# Mutating a minibinder against a YwqK family antitoxin

The target is the YwqK family antitoxin of an Aureibaculum toxin-antitoxin system.

Target sequence: MRIRISIVLFLVLGSLYAQKTEKKEVLHPTYGKATEEKIYSDDGKLFNNLIYTNDSTYTQGNFEKGEWKNYYKNGKIKAKGTYVKPMKRDFFGRRFVNKTGEWLFYTEDGKLAELLNFKDNKENGEYITYHTKGTISGKGHYNNGKLNGLAKKFFENEQLHRAIEYKDGMVFNVKEFYDVNGKEIDCGSLKDGNGTLKVYDLASGSFLETITIKEGAVVKE

Starting minibinder: MFRDSDGNIYLLDGDDIYVYDPDTGDWYRDYLSRYMWRKDDDDRYYLYKFDRDRDLWIRYRLD

Modelled complex:
């Protein structure tokens, strides 16, 4: 039997984020008359910017451009991209941004961490991840929120570490496998989603462990 | 409600998965994490958590 606690969670979430707020009536280009609520952190930086109407629609960022921005408490951009209107509701009735197109995600110190493509709030299309120093750490393709096709990971020195084929999110076969010096090395026994896979630290190039893959996933009991 | 072998508690609503946080009593912490679930032919439930650093799903049995 499923248990729902949506009303209690919604109220608690609202109170947790209300540090200092400013509300004003605005004329929203899509929803008409709405209330804008700006929520600030203790140091005066904009933490959240909510827009809601009679039906309680919420968002963060610049509604007028169709561009949406999410911020860290330190005021730096955490994520930005476009969304599909109106916003969807979760199980507890809380609204969330329905992402579409290209989205950029940043670290707390302002560096680009990830480029993702979305369709209907699920990853769909090419993605790129980055090391903290700014070189590519990974790239591949999502289909409906799951890895599909060839995905690559790179060491910090830009050397290709691995190219792995994924099917519907599940690891399938290793196509390329190199150490930090570019030498082809043994990946383990992985074949058709079953066997072992060696894991390396992408920053140091050091071996970490060997994991067992069963039907494309790591099994914990 | 379901539990994994580590004692974590989940709500499963189609593709949406909610995780219970016993420290706060809330259900919303980690609901943005990459999760999926499956049921086998013996009506056993499994939760998959996506390890984004390794690009691997980790399967947990649910009770």
């Amino acid at each position: 039997m499923r248990i729902r606690i949506s009303i209690v969670l919604f109220l608690v979430l609202g109170s947790l984020y209300a540090q200092k707020t400013e509300k004003k009536e605005v004329l929203h280009p899509t929803y008409g008359k709405a209330t804008e609520e700006k929520i600030y952190s203790d140091d005066g930086k904009l933490f959240n910017n909510l827009i809601y109407t009679n039906d309680s629609t919420y968002t963060q960022g610049n509604f007028e451009k169709g561009e949406w921005k999410n911020y860290y408490k330190n005021g730096k951009i955490k994520a930005k991209g476009t969304y599909v209107k109106p916003m969807k509701r979760d199980f507890f009735g809380r609204r969330f941004v329905n992402k579409t197109g290209e989205w950029l995600f940043y670290t707390e110190d302002g560096k680009l961490a990830e480029l993702l493509n979305f369709k209907d709030n699920k990853e769909n299309g090419e993605y790129i991840t980055y090391h903290t120093k700014g070189t590519i750490s990974g790239k591949g393709h999502y289909n409906n929120g799951k890895l599909n096709g060839l995905a690559k990971k790179f060491f910090e020195n830009e050397q290709l570490h691995r190219a792995i084929e994924y099917k519907d999110g599940m690891v399938f076969n290793v196509k390329e496998f190199y150490d930090v010096n570019g030498k082809e090395i043994d990946c383990g026994s992985l074949k058709d989603g079953n066997g072992t896979l060696k894991v390396y630290d992408l920053a140091s190039g050091s071996f970490l462990e060997t994991i067992t893959i069963k039907e494309g996933a790591v099994v914990k009991e | 409600m379901f539990r994994d072998s580590d004692g974590n508690i989940y709500l499963l609503d189609g593709d949406d998965i909610y995780v219970y946080d016993p420290d706060t009593g809330d259900w919303y912490r980690d609901y943005l994490s990459r999760y999926m679930w499956r049921k086998d032919d013996d009506d056993r439930y499994y939760l998959y958590k996506f390890d984004r650093d390794r690009d691997l799903w980790i399967r947990y049995r649910l009770d």

Every structure and binding outcome here is a computed prediction, and nothing has been measured.

## 1. Tyr31→Arg

The Tyr31→Arg variant is predicted to bind more tightly than the starting design and becomes the running best. In its binder loop, Tyr31 has no consistent partner. Arginine forms a salt bridge with target Glu123 and a hydrogen bond to the backbone of target Asn121, suggesting that a long, positive side chain suits this spot. The binder also shifts, changing contacts elsewhere that may contribute.

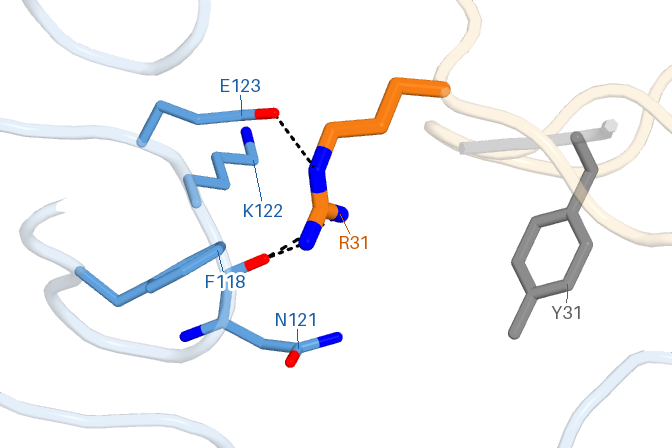
Tyr31→Arg by target Phe118, Asn121, Lys122 and Glu123 (blue), with the old side chain (gray) overlaid on the pose of the new one (orange). Dashes in these pictures mark polar contacts in a single prediction; the description keeps to bonds found in a majority of the models.

## 2. Leu32→Pro

The Leu32→Pro variant is expected to bind the target worse and is dropped. Leucine at this loop position makes no steady contact, and proline only grazes target Asn121. The binder moves, and its Arg38 loses hydrogen bonds to the backbone of target Lys214 and Glu215. Proline restricts the backbone, so its effect may be indirect.

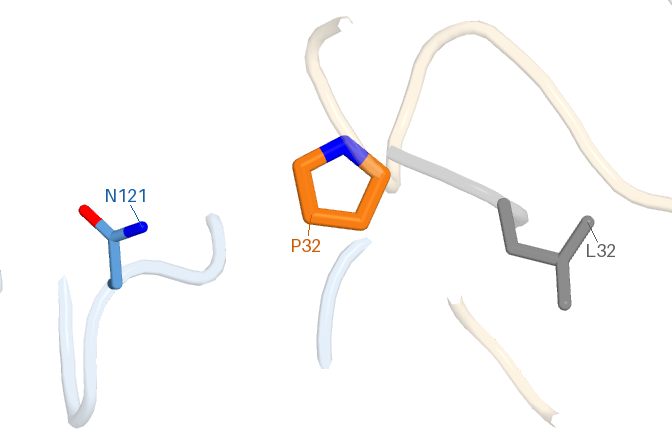
Leu32→Pro beside target Asn121.

## 3. Asp15→Glu

Modelling Asp15→Glu suggests poorer binding, so aspartate stays. In a binder loop, Asp15 both rests against target Lys122 and forms a salt bridge with it. Glutamate keeps the bridge but loses the packing as the pose shifts, so the shorter acid seems to fit better.

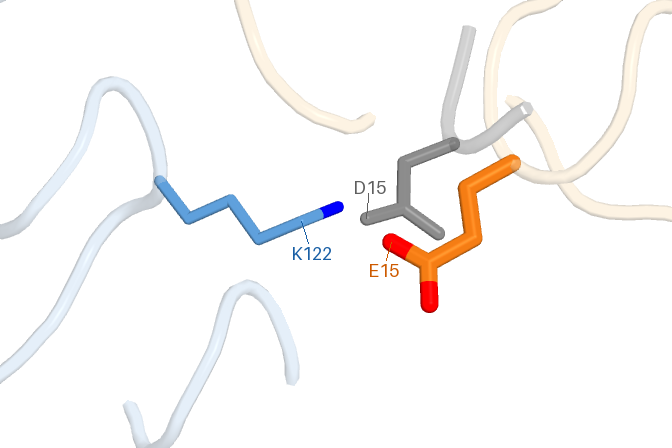
Asp15→Glu beside target Lys122.

## 4. Leu11→Arg

The Leu11→Arg complex is predicted to be far weaker than that of the running best, so leucine stays. On the binder's second strand, Leu11 lies against target Phe91. The variant cannot be placed reliably, leaving its contacts unknown, but a charge is plausibly costly against this aromatic surface.

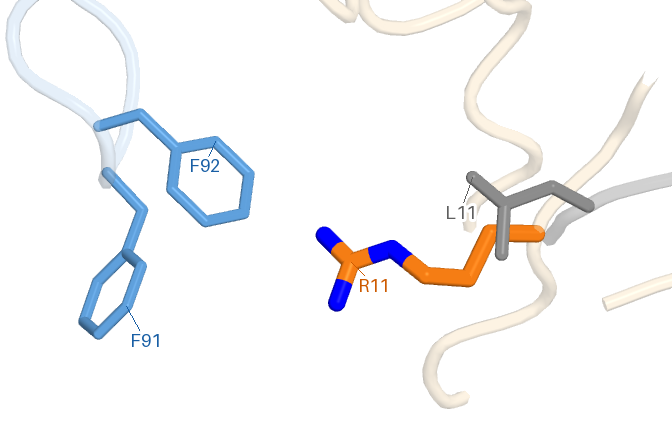
Leu11→Arg with target Phe91 and Phe92.

## 5. Met36→Tyr

The Met36→Tyr variant is expected to bind much worse and is discarded. Both side chains reach from the binder's fifth strand to target Met170, and binder Arg38 even gains a salt bridge with target Glu215. These contacts do not explain the large loss.

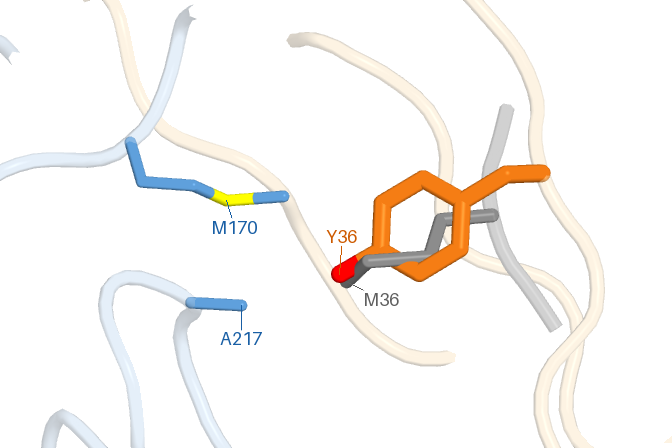
Met36→Tyr near target Met170 and Ala217.

## 6. Leu32→Pro/Trp57→Tyr

Modelling Leu32→Pro/Trp57→Tyr suggests better binding, and both mutations enter the running best. Unlike leucine, Pro32 now sits against target Lys122. On the seventh strand, Tyr57 keeps tryptophan's contact with target Met170 and its backbone pairing with target Val218. It gives up target Ala217, and packs against target Gly169 instead of hydrogen bonding to it. In the shifted pose, binder Arg31 adds a salt bridge with target Glu114 and contact with target Leu116.

Proline alone was unfavorable, so Tyr57 appears helpful when Pro32 is present. Whether it would help by itself is untested.

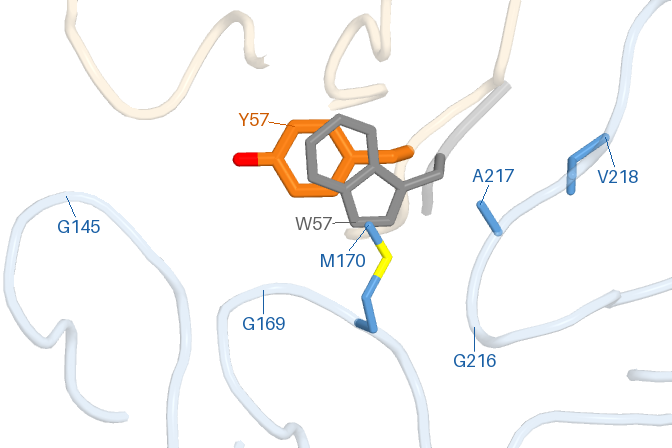
Trp57→Tyr among target Gly169, Met170, Ala217 and Val218.

## 7. Met36→Tyr/Arg54→Tyr

The Met36→Tyr/Arg54→Tyr variant is predicted to bind less tightly than the running best, and neither mutation is kept. Tyr36 touches target Lys146 and Met170, as methionine does. In a binder loop, Tyr54 retains contact with target Val199 and a backbone hydrogen bond to target Arg162, but the salt bridge with target Glu209 becomes a hydrogen bond. Tyr36 is a suspect given variant 5, although this pair does not separate the effects.

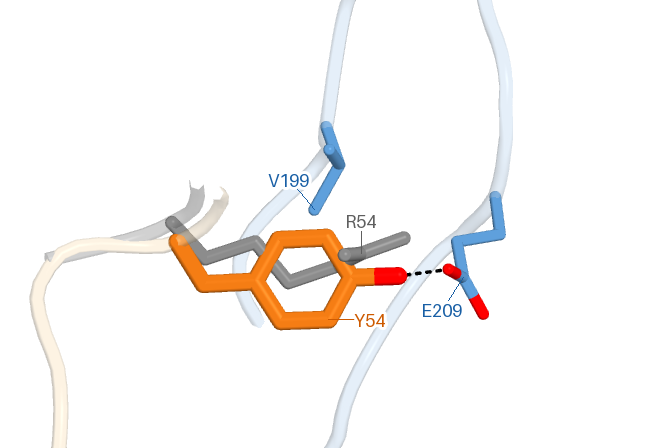
Arg54→Tyr beside target Val199 and Glu209.

## 8. Pro32→Asp

The Pro32→Asp variant is expected to bind worse, so proline stays. Its packing against target Lys122 gives way to a glancing contact with target Glu123, and binder Arg31 loses its salt bridge with target Glu114 and some packing. A more flexible, negative residue near target Glu123 may unsettle the loop.

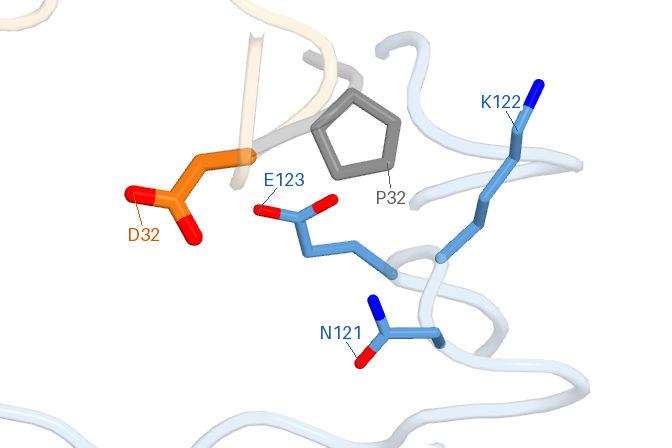
Pro32→Asp near target Asn121, Lys122 and Glu123.

## 9. Ile58→Thr

Modelling Ile58→Thr suggests essentially unchanged binding, and the running best keeps isoleucine. On the seventh strand, Ile58 only brushes target Val218 and Lys220, whereas threonine settles against both. Nearby binder residues gain contacts too, a reminder that extra contacts need not improve a prediction.

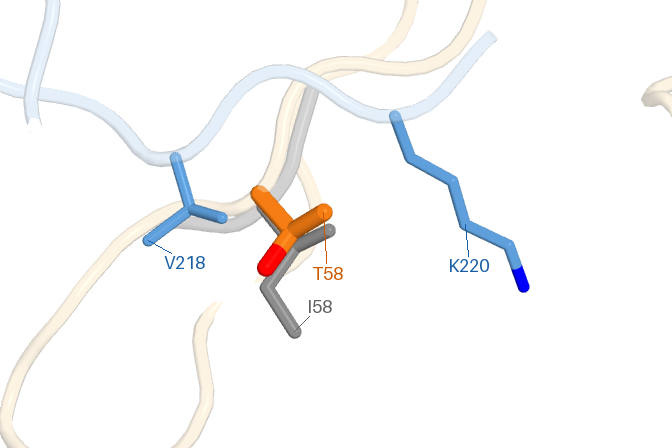
Ile58→Thr beside target Val218 and Lys220.

## 10. Tyr57→Asn

The Tyr57→Asn complex is predicted to be weaker than that of the running best, so tyrosine stays. Asparagine preserves the backbone pairing with target Val218 and contact with target Met170, and trades packing against target Gly169 for a hydrogen bond to its backbone. Tryptophan made that bond too, so it seems less valuable than a well-fitting ring over this surface.

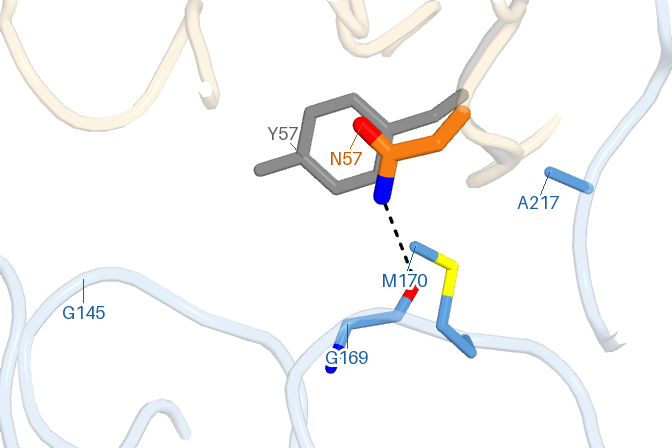
Tyr57→Asn among target Gly145, Gly169, Met170 and Ala217.

## 11. Met36→Tyr/Leu56→Val

The Met36→Tyr/Leu56→Val variant is expected to bind about as well as the running best and is not adopted. Tyr36 keeps methionine's contacts with target Lys146 and Met170. On the seventh strand, Val56 meets target Val171 and Ile211 in place of leucine's partner, Val218. Valine may offset a cost of Tyr36, but neither is tested alone in this background.

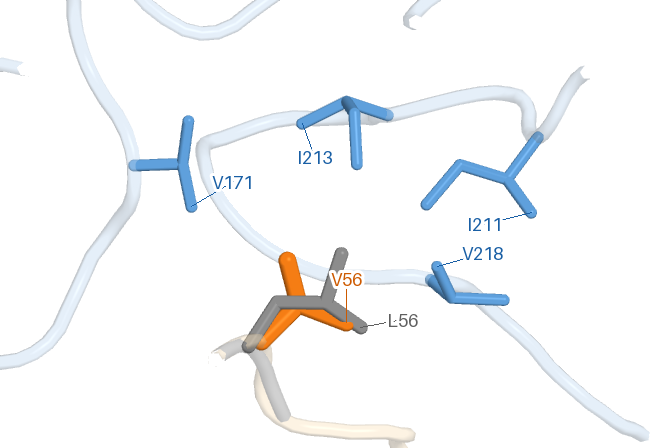
Leu56→Val among target Val171, Ile211, Ile213 and Val218.

## 12. Arg54→Tyr/Leu56→Val

Modelling Arg54→Tyr/Leu56→Val suggests little change in binding, so the running best stands. Tyr54 again replaces the salt bridge to target Glu209 with a hydrogen bond, while adding packing against that residue and target Ile211. Val56 keeps target Val218 and adds target Val171 and Ala217. Broader nonpolar contact may compensate for the lost charge pair.

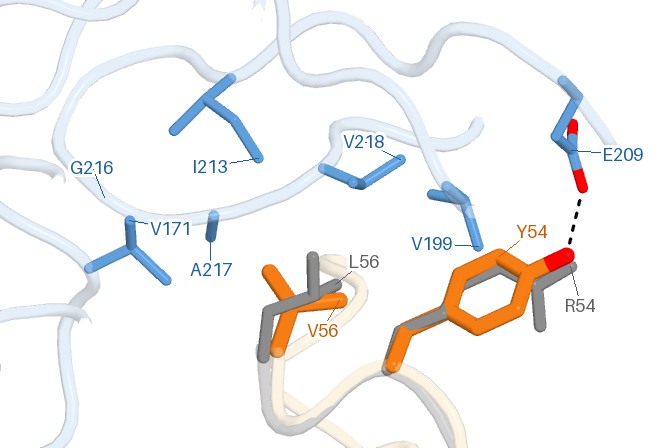
Arg54→Tyr/Leu56→Val near target Val171, Val199, Glu209, Ala217 and Val218.

## 13. Tyr18→Arg

The Tyr18→Arg variant is predicted to bind less tightly than the running best and is set aside. From the third strand, Tyr18 covers target Asp90, Phe91 and Phe92 and hydrogen bonds to the Phe91 backbone. Arginine gains a salt bridge with Asp90 but loses both interactions with Phe91 and brings its charge near target Arg94. As at binder position 11, this patch seems poorly suited to arginine.

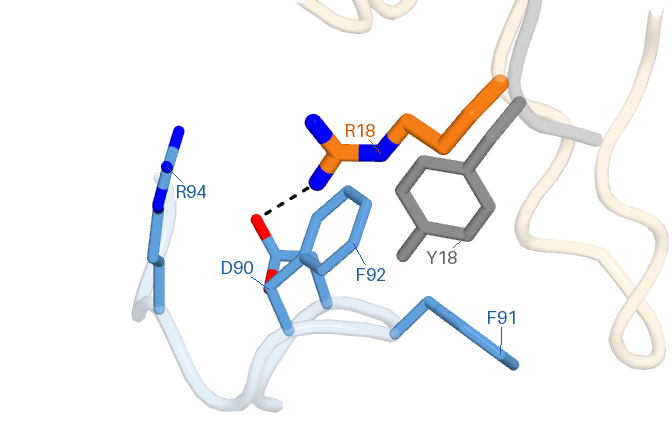
Tyr18→Arg with target Asp90, Phe91, Phe92 and Arg94.

## 14. Tyr60→Trp

The Tyr60→Trp variant is expected to bind worse, so tyrosine stays. On the seventh strand, Tyr60 leans on target Lys220, whereas tryptophan finds no lasting partner. Binder Arg31 and Pro32 also lose packing, so the cost of the larger ring may extend beyond its own site.

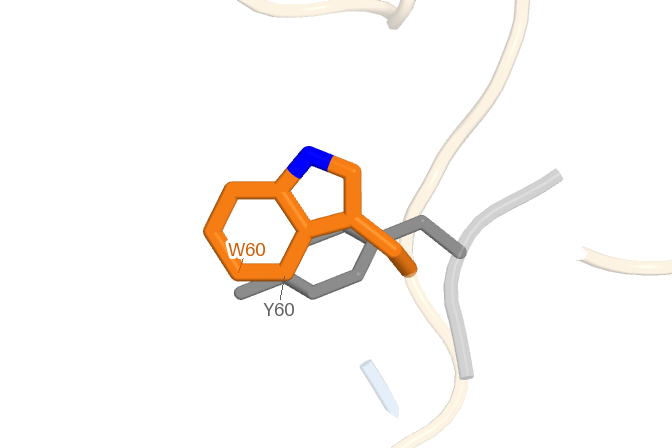
Tyr60→Trp with the old binder overlaid on the new pose and no target residue near enough to draw.

## 15. Arg52→Tyr

Modelling Arg52→Tyr suggests better binding, and the variant becomes the running best. In its binder loop, Arg52 scarcely reaches target Lys153, while Tyr52 hydrogen bonds to it through the backbone. Binder Arg31 gains a hydrogen bond to target Tyr142 but loses some packing. Since a backbone bond needs no particular side chain, and also appears in the neutral variant 9, the contacts do not fully explain the gain.

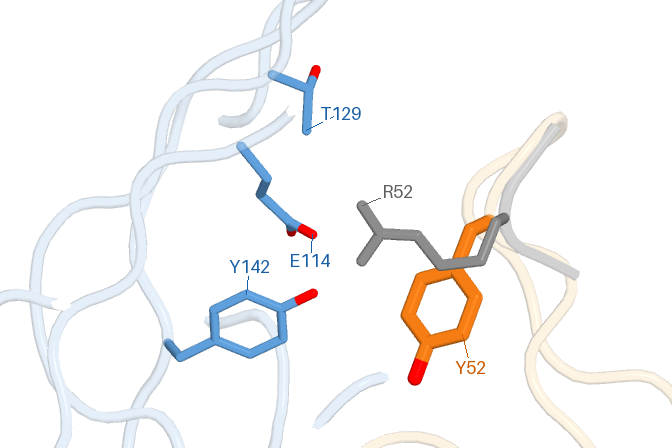
Arg52→Tyr near target Glu114, Thr129 and Tyr142.

## The resulting design

The best design overall carries Tyr31→Arg/Leu32→Pro/Arg52→Tyr/Trp57→Tyr. It is predicted to bind far better than the start, with a confidently modelled interface.

Final sequence: MFRDSDGNIYLLDGDDIYVYDPDTGDWYRDRPSRYMWRKDDDDRYYLYKFDYDRDLYIRYRLD

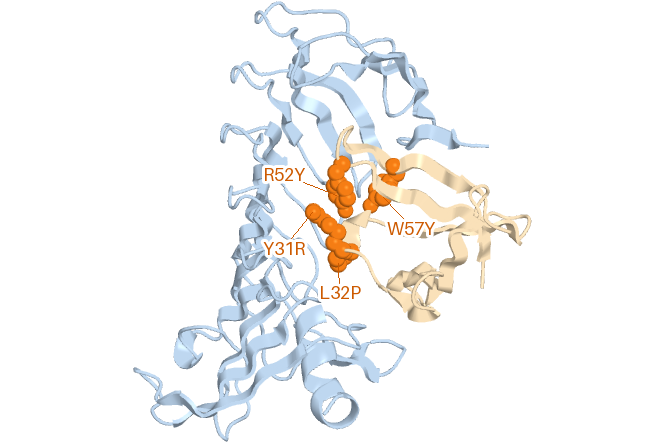
The final complex, with the target pale blue, the binder pale orange and the mutated side chains as orange spheres.

## What this target wants

The predictions favor nonpolar and aromatic cover for target Phe91 and Phe92, supplied by binder Leu11, Tyr18 and Trp27. They also favor a binder strand whose backbone pairs with target Val218 and Lys220 through positions 57 and 59. Along it, Tyr57 covers target Gly169 and Met170, and Tyr60 meets target Lys220. Binder Met36 and Tyr48 add further cover for Met170.

In the binder's loops, the preferred residues are arginine at 31 for target Glu114 and Glu123, a short acid at 15 for target Lys122, tyrosine at 52, and proline at 32 when accompanied by Tyr57. There appears to be room for threonine at 58, or for Tyr54 together with Val56.

The predictions argue against arginine at binder position 11 or 18, glutamate at 15, aspartate at 32, asparagine at 57 and tryptophan at 60. Tyrosine at 36 is also best avoided, as it breaks even only alongside Val56.